Interviewer: The target is a DUF4124 domain-containing protein: MLSSLLTSALALALLAGPAPGWDGVYSYTQDGGRTAGGSPILVTWRLTLKGEACEFHGEGFQTLETFQCTAHATPQGLEVRFLRYPPPATGNRFGVEVYKPGAPLFTLSRLQGRVLTRWTGFVPDEGVARSPAPYLKKVK

The starting minibinder is: MTAKEKLEKVFNDPNLNAEQAFEKTKKIIKKFIKDPKLKEIMLKKLFYPKSGSISVAPKAIIKLLE

The predicted pose of the binder on its target:
């Protein structure tokens, strides 16, 4: 039983490129250091995935932002795309439509059991790299 | 105070929320940046960031003055 299940699980992981087990909550805290007065500059980004539906939320220093999004399986992992600002809003809190429906935000992939994020249409700070790295980490 | 120093004061204020920081930054750019090309670039960066995070906008705007 165990050997067959392990072999089957491994084969499924290798053959299924786009992994159907992405559901959960993922978190990344961007650390911007401190203000001149010593206050920490921290912004926490949270991705909640359930099936194809998702929400991407950022909160912290001078930051409050929420995107509704969609998750799309790919051979390399998962692509997260902008869907809408949470109703009744039609733009960000300043009335601006930075993203249109379907715009790519970032991708998730797996390498040796670790989740990697590649920022595309969204970036949490101008200083972060756009190559795949362990930004978002599964917390549930 | 220079425009840069005014913007740095906004960016370092932990009591401002995202909306307050945005509005103060916008007002400083409109009032104190005299070069119309630079003003337009700075306002465009403020209104259309690649991030949805307003905490990126003050830093990005200050970088244009360096």
């Amino acid at each position: 039983m165990l050997s067959s299940l392990l072999t089957s699980a491994l084969a499924l992981a290798l053959l299924a490129g786009p992994a159907p087990g992405w559901d959960g909550v993922y978190s990344y805290t961007q650390d911007g250091g401190r203000t001149a007065g010593g206050s920490p500059i921290l912004v926490t980004w949270r991705l909640t995935l359930k099936g194809e539906a998702c929400e991407f939320h950022g909160e912290g220093f001078q930051t409050l932002e929420t995107f509704q999004c969609t998750a799309h399986a790919t051979p390399q992992g998962l692509e997260v795309r902008f869907l809408r600002y949470p109703p009744p809003a039609t733009g960000n809190r300043f009335g601006v439509e930075v993203y249109k429906p379907g715009a790519p935000l970032f991708t998730l992939s797996r390498l040796q059991g670790r989740v990697l994020t590649r920022w595309t249409g969204f970036v949490p700070d101008e200083g972060v790299a756009r190559s795949p790295a362990p930004y978002l980490k599964k917390v549930k | 105070m220079t425009a840069k120093e005014k913007l740095e004061k906004v960016f370092n204020d932990p009591n401002l929320n995202a909306e307050q920081a945005f509005e103060k930054t916008k007002k400083i750019i409109k009032k104190f940046i005299k070069d119309p090309k630079l003003k337009e670039i700075m306002l465009k960066k403020l209104f259309y960031p690649k991030s949805g995070s307003i905490s990126v906008a003050p830093k990005a705007i200050i970088k244009l003055l360096e």

Designer: All structures and outcomes here come from computation, not from experimental measurement.

Interviewer: The first mutant makes the binder replacements F11K, I41K, P49S and A60L. What happens?

Designer: Beforehand, F11 rests on target I41, P49 and A60 graze target V98 and E126 respectively, and the binder's own I41 has no steady contact. The mutant ranks better and becomes the baseline. K11 only brushes target F61 and Q62, L60 packs against target E126, and binder K50 and S51 gain hydrogen bonds to the target backbone. Better loop anchoring may help, but no replacement is isolated.

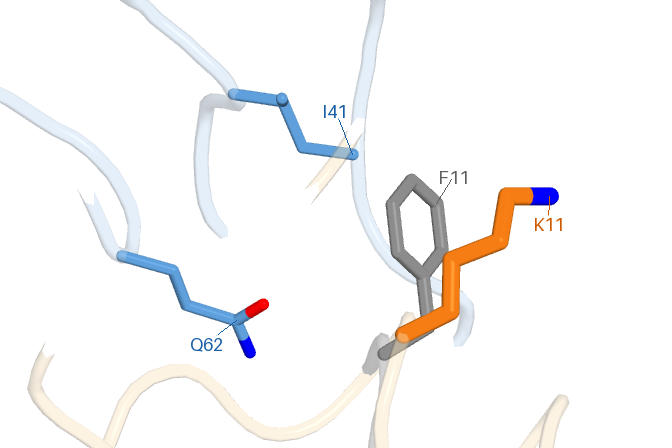
F11K near target I41 and Q62, with the old side chain gray, the new one orange and target residues blue. Throughout, dashed lines are the polar contacts of just the one model drawn; the description keeps to bonds found in a majority of the models.

Interviewer: What about E19V, F47E, S55P and L60Q?

Designer: E19 grazes target R93 and F94, while F47, S55 and L60 meet target V96, F61 and E126 respectively. This mutant ranks far worse. The binder shifts, E47 has no steady contact, and binder Y48 also leaves target V96. A carboxylate plausibly suits that hydrophobic spot poorly.

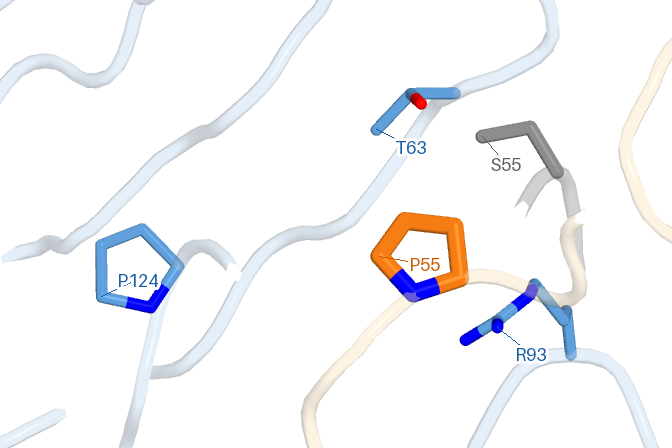
S55P with target T63, R93 and P124, the old binder overlaid on the new pose.

Interviewer: And just F47E and S55P, at those contacts with target V96 and F61?

Designer: Again it is a far poorer predicted binder, so this pair suffices for the damage. The binder moves, P55 lands on target T63, and positions 47 and 48 both lose target V96.

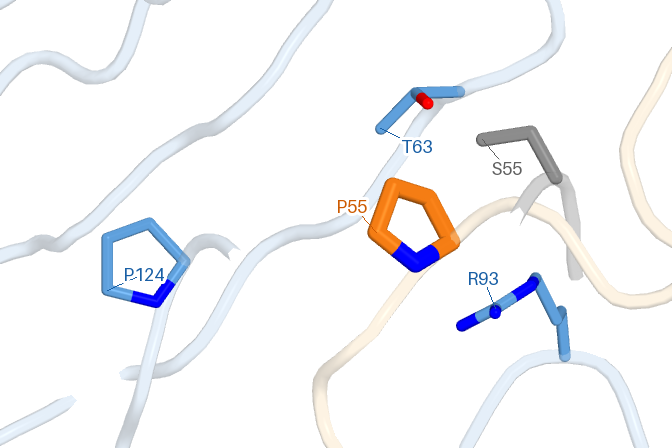
S55P beside target T63, R93 and P124, with the old binder superimposed on the new pose.

Interviewer: Suppose S55P comes with P58I. S55 lies against target F61, and P58 has no steady partner.

Designer: That ranks far better and is the new baseline. P55 sits against target F61 and Q62, binder K63 gains a salt bridge to target E126, and I58 makes no lasting contact. Proline's nonpolar ring may suit the aromatic neighbour, though either replacement could be responsible. Its acceptance here points to F47E as the earlier problem.

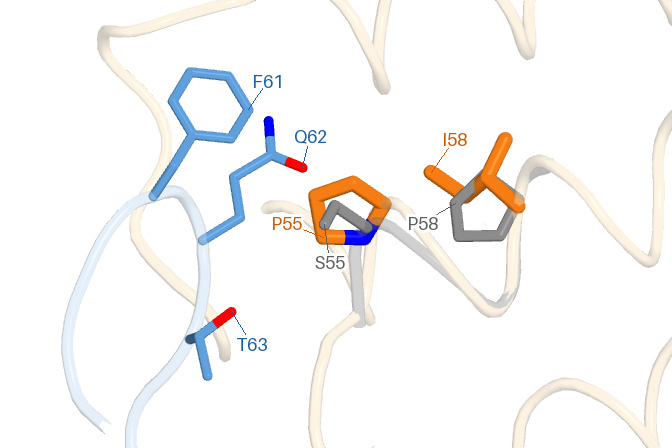
S55P and P58I with target F61, Q62 and T63.

Interviewer: How do K11F, N12D, V56R and L60H fare?

Designer: K11 brushes target F61 and Q62, N12 holds target T35 and A36, and V56 and L60 touch target D125 and E126. The mutant is expected to be a much weaker binder. F11 returns to target I41, but binder K59 loses its salt bridge to target D125, and binder K50 and S53 lose hydrogen bonds. Arginine may crowd that acidic patch despite its complementary charge.

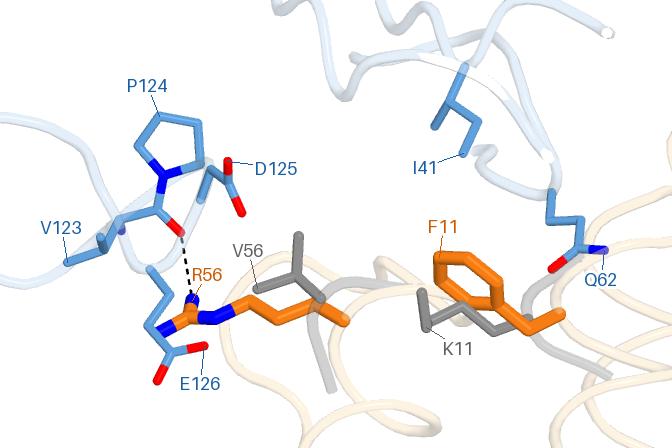
V56R and K11F with target I41, Q62, D125 and E126.

Interviewer: Next come D13L, F22M, F47V and S53T.

Designer: D13 and S53 hydrogen-bond to target Q62 and T63, while F22 and F47 cover target F94 and V96. This one ranks worse. Most partners remain, but T53 packs against target V43 and T63 without the hydrogen bond. That loss may matter, as may the smaller hydrophobic side chains.

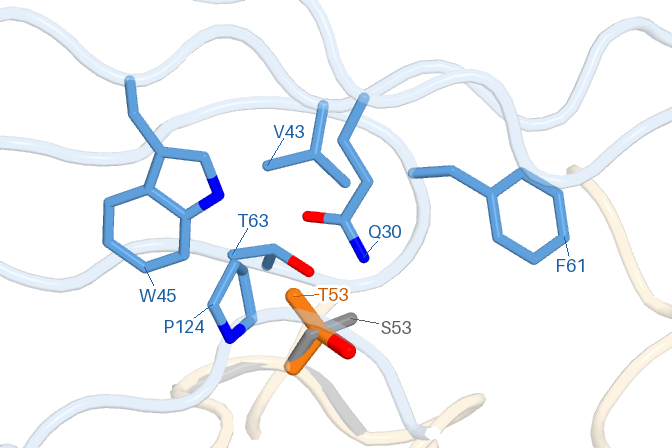
S53T among target V43, W45, F61 and T63.

Interviewer: What of P14V and S51I, where the old residues lean on target S39 and P124?

Designer: The pair ranks far worse. V14 moves to target F61, I51 only skims target V123 through E126, and binder S53 loses its bond to target T63. A branched side chain may fit poorly in this binder loop.

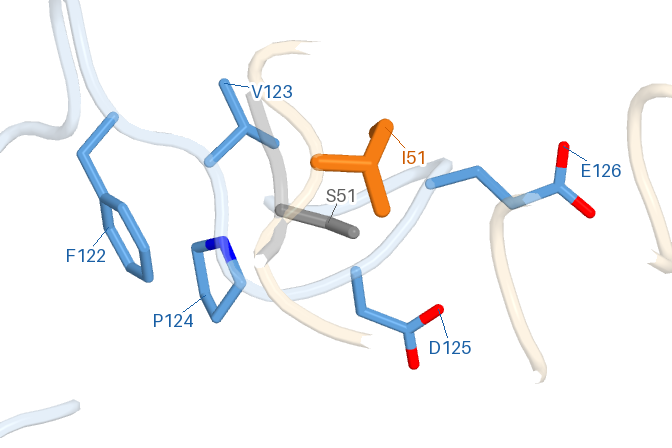
S51I beside target F122 through E126.

Interviewer: Take S53H and P55V. Serine bonds to target T63, and proline touches target F61 and Q62.

Designer: The result is a poorer predicted binder. H53 bonds to the backbone of target F61 instead, and V55 keeps only target F61. Binder K50 loses its backbone bond to target V123, and binder K63 its salt bridge, suggesting that the effects spread along the interface.

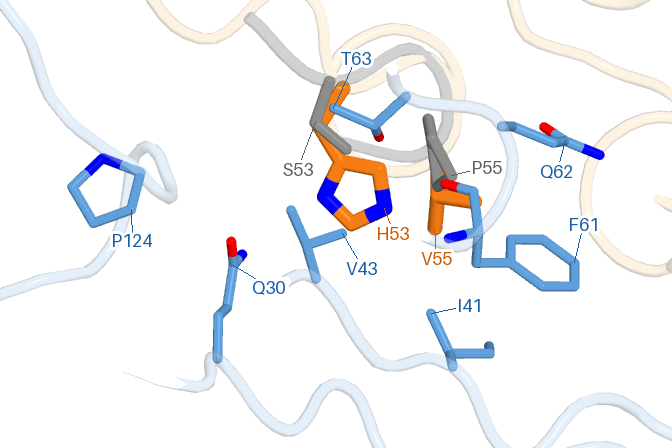
S53H and P55V with target V43, F61, Q62 and T63.

Interviewer: And Y48R with K50I?

Designer: Y48 rests on target V96. K50 lies against target V98 and Y99, its backbone bonding to target Y99 and V123. The mutant ranks worse. R48 still reaches target V96, but I50 packs against target V123 instead and keeps only the bond to target Y99. Lysine's long, unbranched chain may fit this surface better.

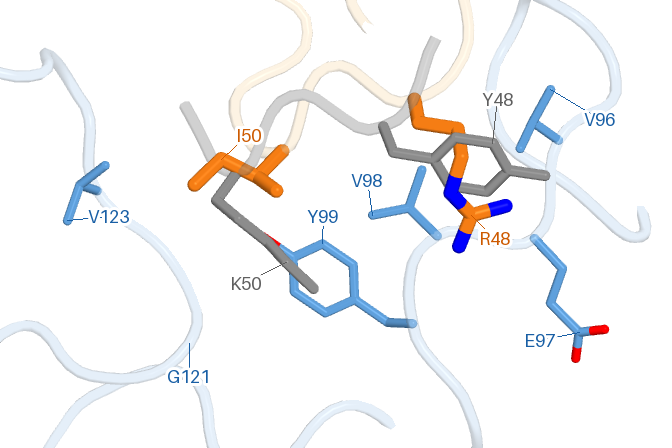
K50I and Y48R with target V96, V98, Y99 and V123.

Interviewer: K50V replaces that same lysine, alongside V56M, whose valine touches target D125. What follows?

Designer: A much weaker binder is expected. M56 extends to target E126, but V50 retains only the backbone bond to target Y99, and binder S53 loses its bond to target T63. A loosened loop is a plausible cause, though valine alone cannot be blamed.

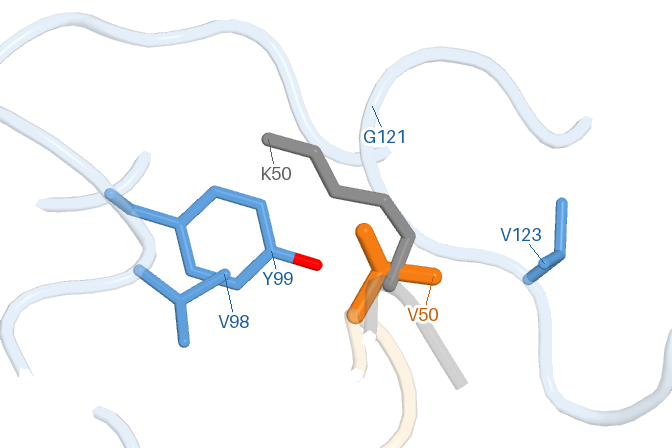
K50V with target V98, Y99, G121 and V123.

Interviewer: How about K11Y, N12D, K30E and S49P?

Designer: K11 grazes target F61 and Q62, N12 holds target T35 and A36, K30 has no steady contact, and S49 brushes target V98. This ranks far worse. Y11 reaches target I41 and D12 keeps its partners, while binder K50 stops packing against target V98 and Y99. Proline may restrict the loop, or the added negative charge may be unfavorable.

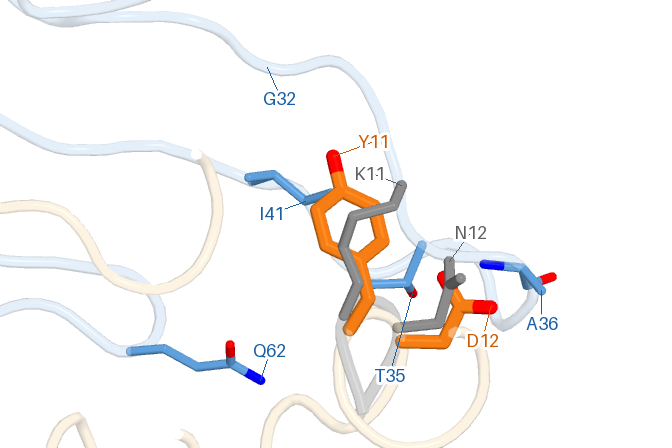
N12D and K11Y with target T35, A36, I41 and Q62.

Interviewer: Consider Y48G and K50F. Tyrosine covers target V96, and lysine engages target V98, Y99 and V123.

Designer: They give a poorer predicted binder. G48 hardly reaches the target, and F50 turns to target V123 and D125, losing both backbone bonds. Binder I54 also leaves target F94. The new aromatic contact apparently cannot repay those losses.

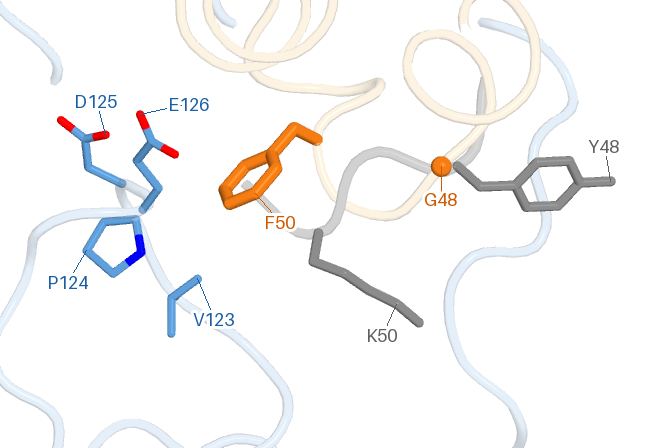
K50F and Y48G with target V123 through E126, the old binder overlaid on the new pose.

Interviewer: What do F22Y and F47V do at the contacts with target F94 and V96?

Designer: The ranking is about the same, so the baseline stays. Y22 and V47 keep those respective partners. Position 47 therefore seems to need hydrophobic character more than an aromatic ring.

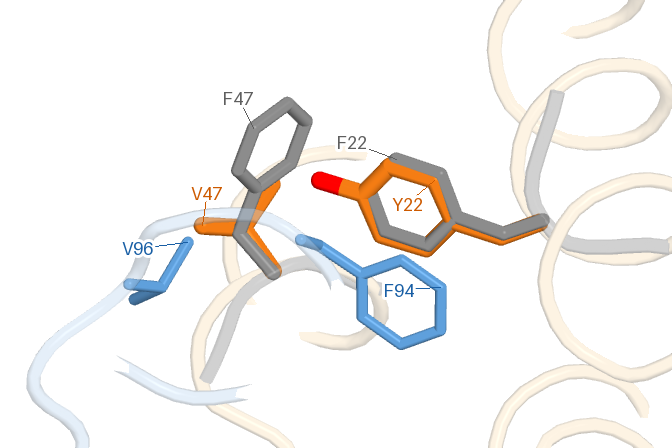
F47V and F22Y with target F94 and V96.

Interviewer: Then there are L16N, A18N, K50V and P55F.

Designer: L16 grazes target Q62, and A18 meets target Q62 and T63. K50 engages target V98, Y99 and V123, and P55 target F61 and Q62. The mutant ranks roughly level and is not kept. V50 again holds only target Y99, but N18 adds target L64, and F55 adds target I41 and V43. These gains may offset the loss.

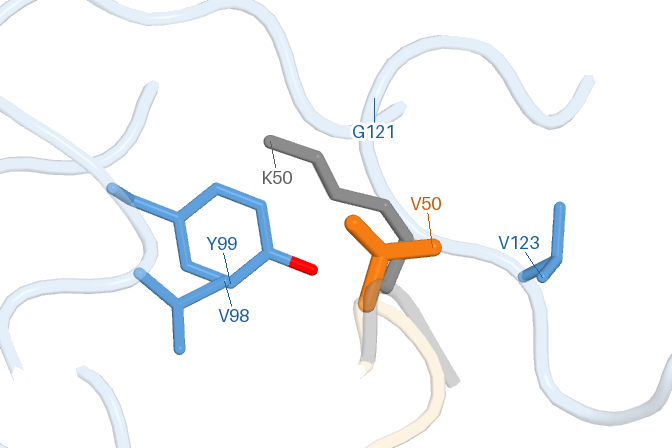
K50V near target V98, Y99, G121 and V123.

Interviewer: And D13Q with G52V?

Designer: D13 bonds through its backbone to target Q62, while G52 lightly touches target W45, T63, E65 and F122. This is expected to be a weaker binder. Q13 keeps the bond and V52 packs against target E65 and F67, but binder K50 loses target V98 and its bond to target V123. Bulk at 52 may displace the loop.

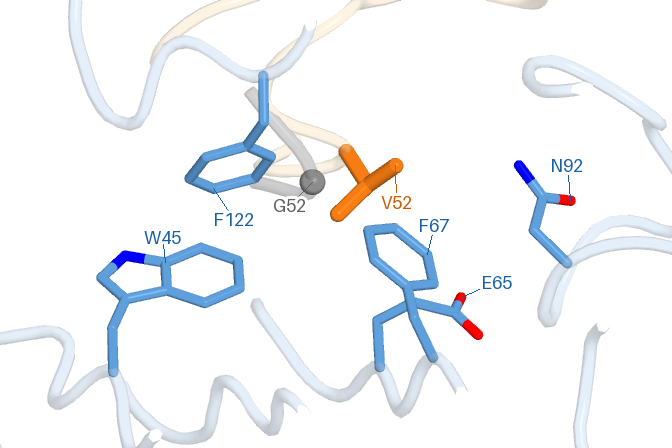
G52V among target W45, E65, F67 and F122.

Interviewer: What happens with F22I, F47S, G52M and P55Y?

Designer: The phenylalanines cover target F94 and V96, G52 has those same light contacts, and P55 meets target F61 and Q62. The combination ranks worse. M52 reaches target E65 and F67, and Y55 bonds to target Q30, but S47 leaves target V96, and binder K50 and S51 lose contacts. Filling position 52 again seems to disturb its neighbours.

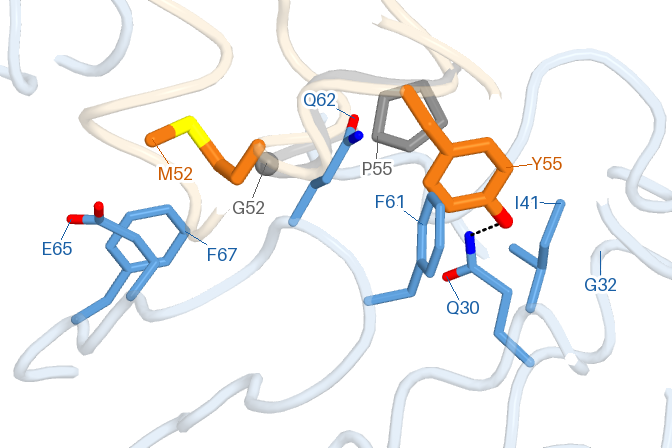
P55Y and G52M with target Q30, F61, E65 and F67.

Interviewer: How does the mutant with A18N, Y48V, S51M and K63R compare?

Designer: A18 touches target Q62 and T63, Y48 target V96, and S51 target P124, while K63 pairs with target E126. It is a far poorer predicted binder. N18 adds hydrogen bonds and R63 keeps the salt bridge, but V48 scarcely reaches target V96. M51 moves onto target V123, D125 and E126, and binder K50 and S53 each lose a hydrogen bond, again suggesting a disturbed loop.

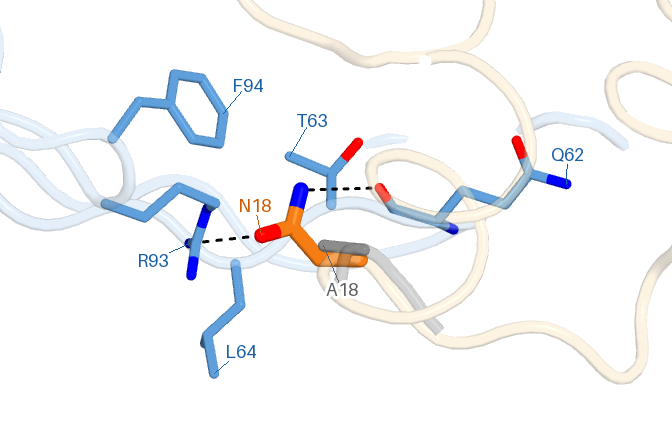
A18N with target Q62, T63, L64 and R93.

Interviewer: What about K11S and P14I? Lysine brushes target F61 and Q62, and proline rests on target S39.

Designer: The ranking is essentially unchanged, and the baseline stands. S11 keeps the same light contacts, and I14 merely grazes target T35, S39 and F61. Neither original side chain appears essential.

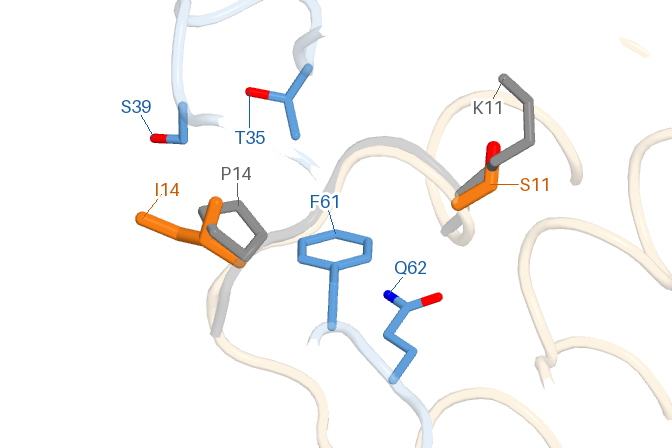
P14I and K11S with target T35, S39, F61 and Q62.

Interviewer: Which design is best overall?

Designer: The baseline carrying F11K, I41K, P49S, S55P, P58I and A60L, which ranks far better than the start: MTAKEKLEKVKNDPNLNAEQAFEKTKKIIKKFIKDPKLKEKMLKKLFYSKSGSIPVAIKLIIKLLE

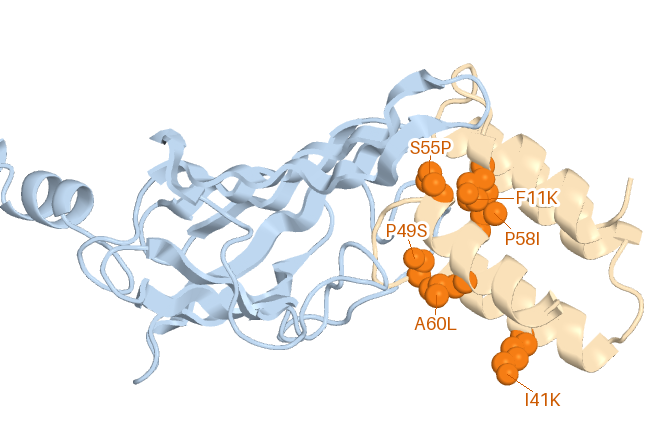
The final complex, with the target pale blue, the binder pale orange and side chains that differ from the start as orange spheres.

Interviewer: What does this target want from a binder?

Designer: The predictions favor a closely fitted binder loop, with K50 lying along target V98 and Y99 and bonding through its backbone to target Y99 and V123. Small residues follow at 51 to 53, where serine 53 bonds to target T63. They also favor hydrophobic cover for target F94 and V96 from binder positions 22, 47, 48 and 54, with tyrosine at 22 and valine at 47 tolerated together.

Binder P55 sits against target F61 and Q62, and the binder backbone at 10 and 13 also holds that glutamine. Binder K59 and K63 complement the acidic target D125 and E126, with binder V56 and L60 packed alongside.

The predictions disfavor glutamate at 47, bulk at 51 to 53, and possibly aromatics at 11, though each is inferred from combined replacements. Extra contacts generally fail to help when they come at the cost of the loop's hydrogen bonds.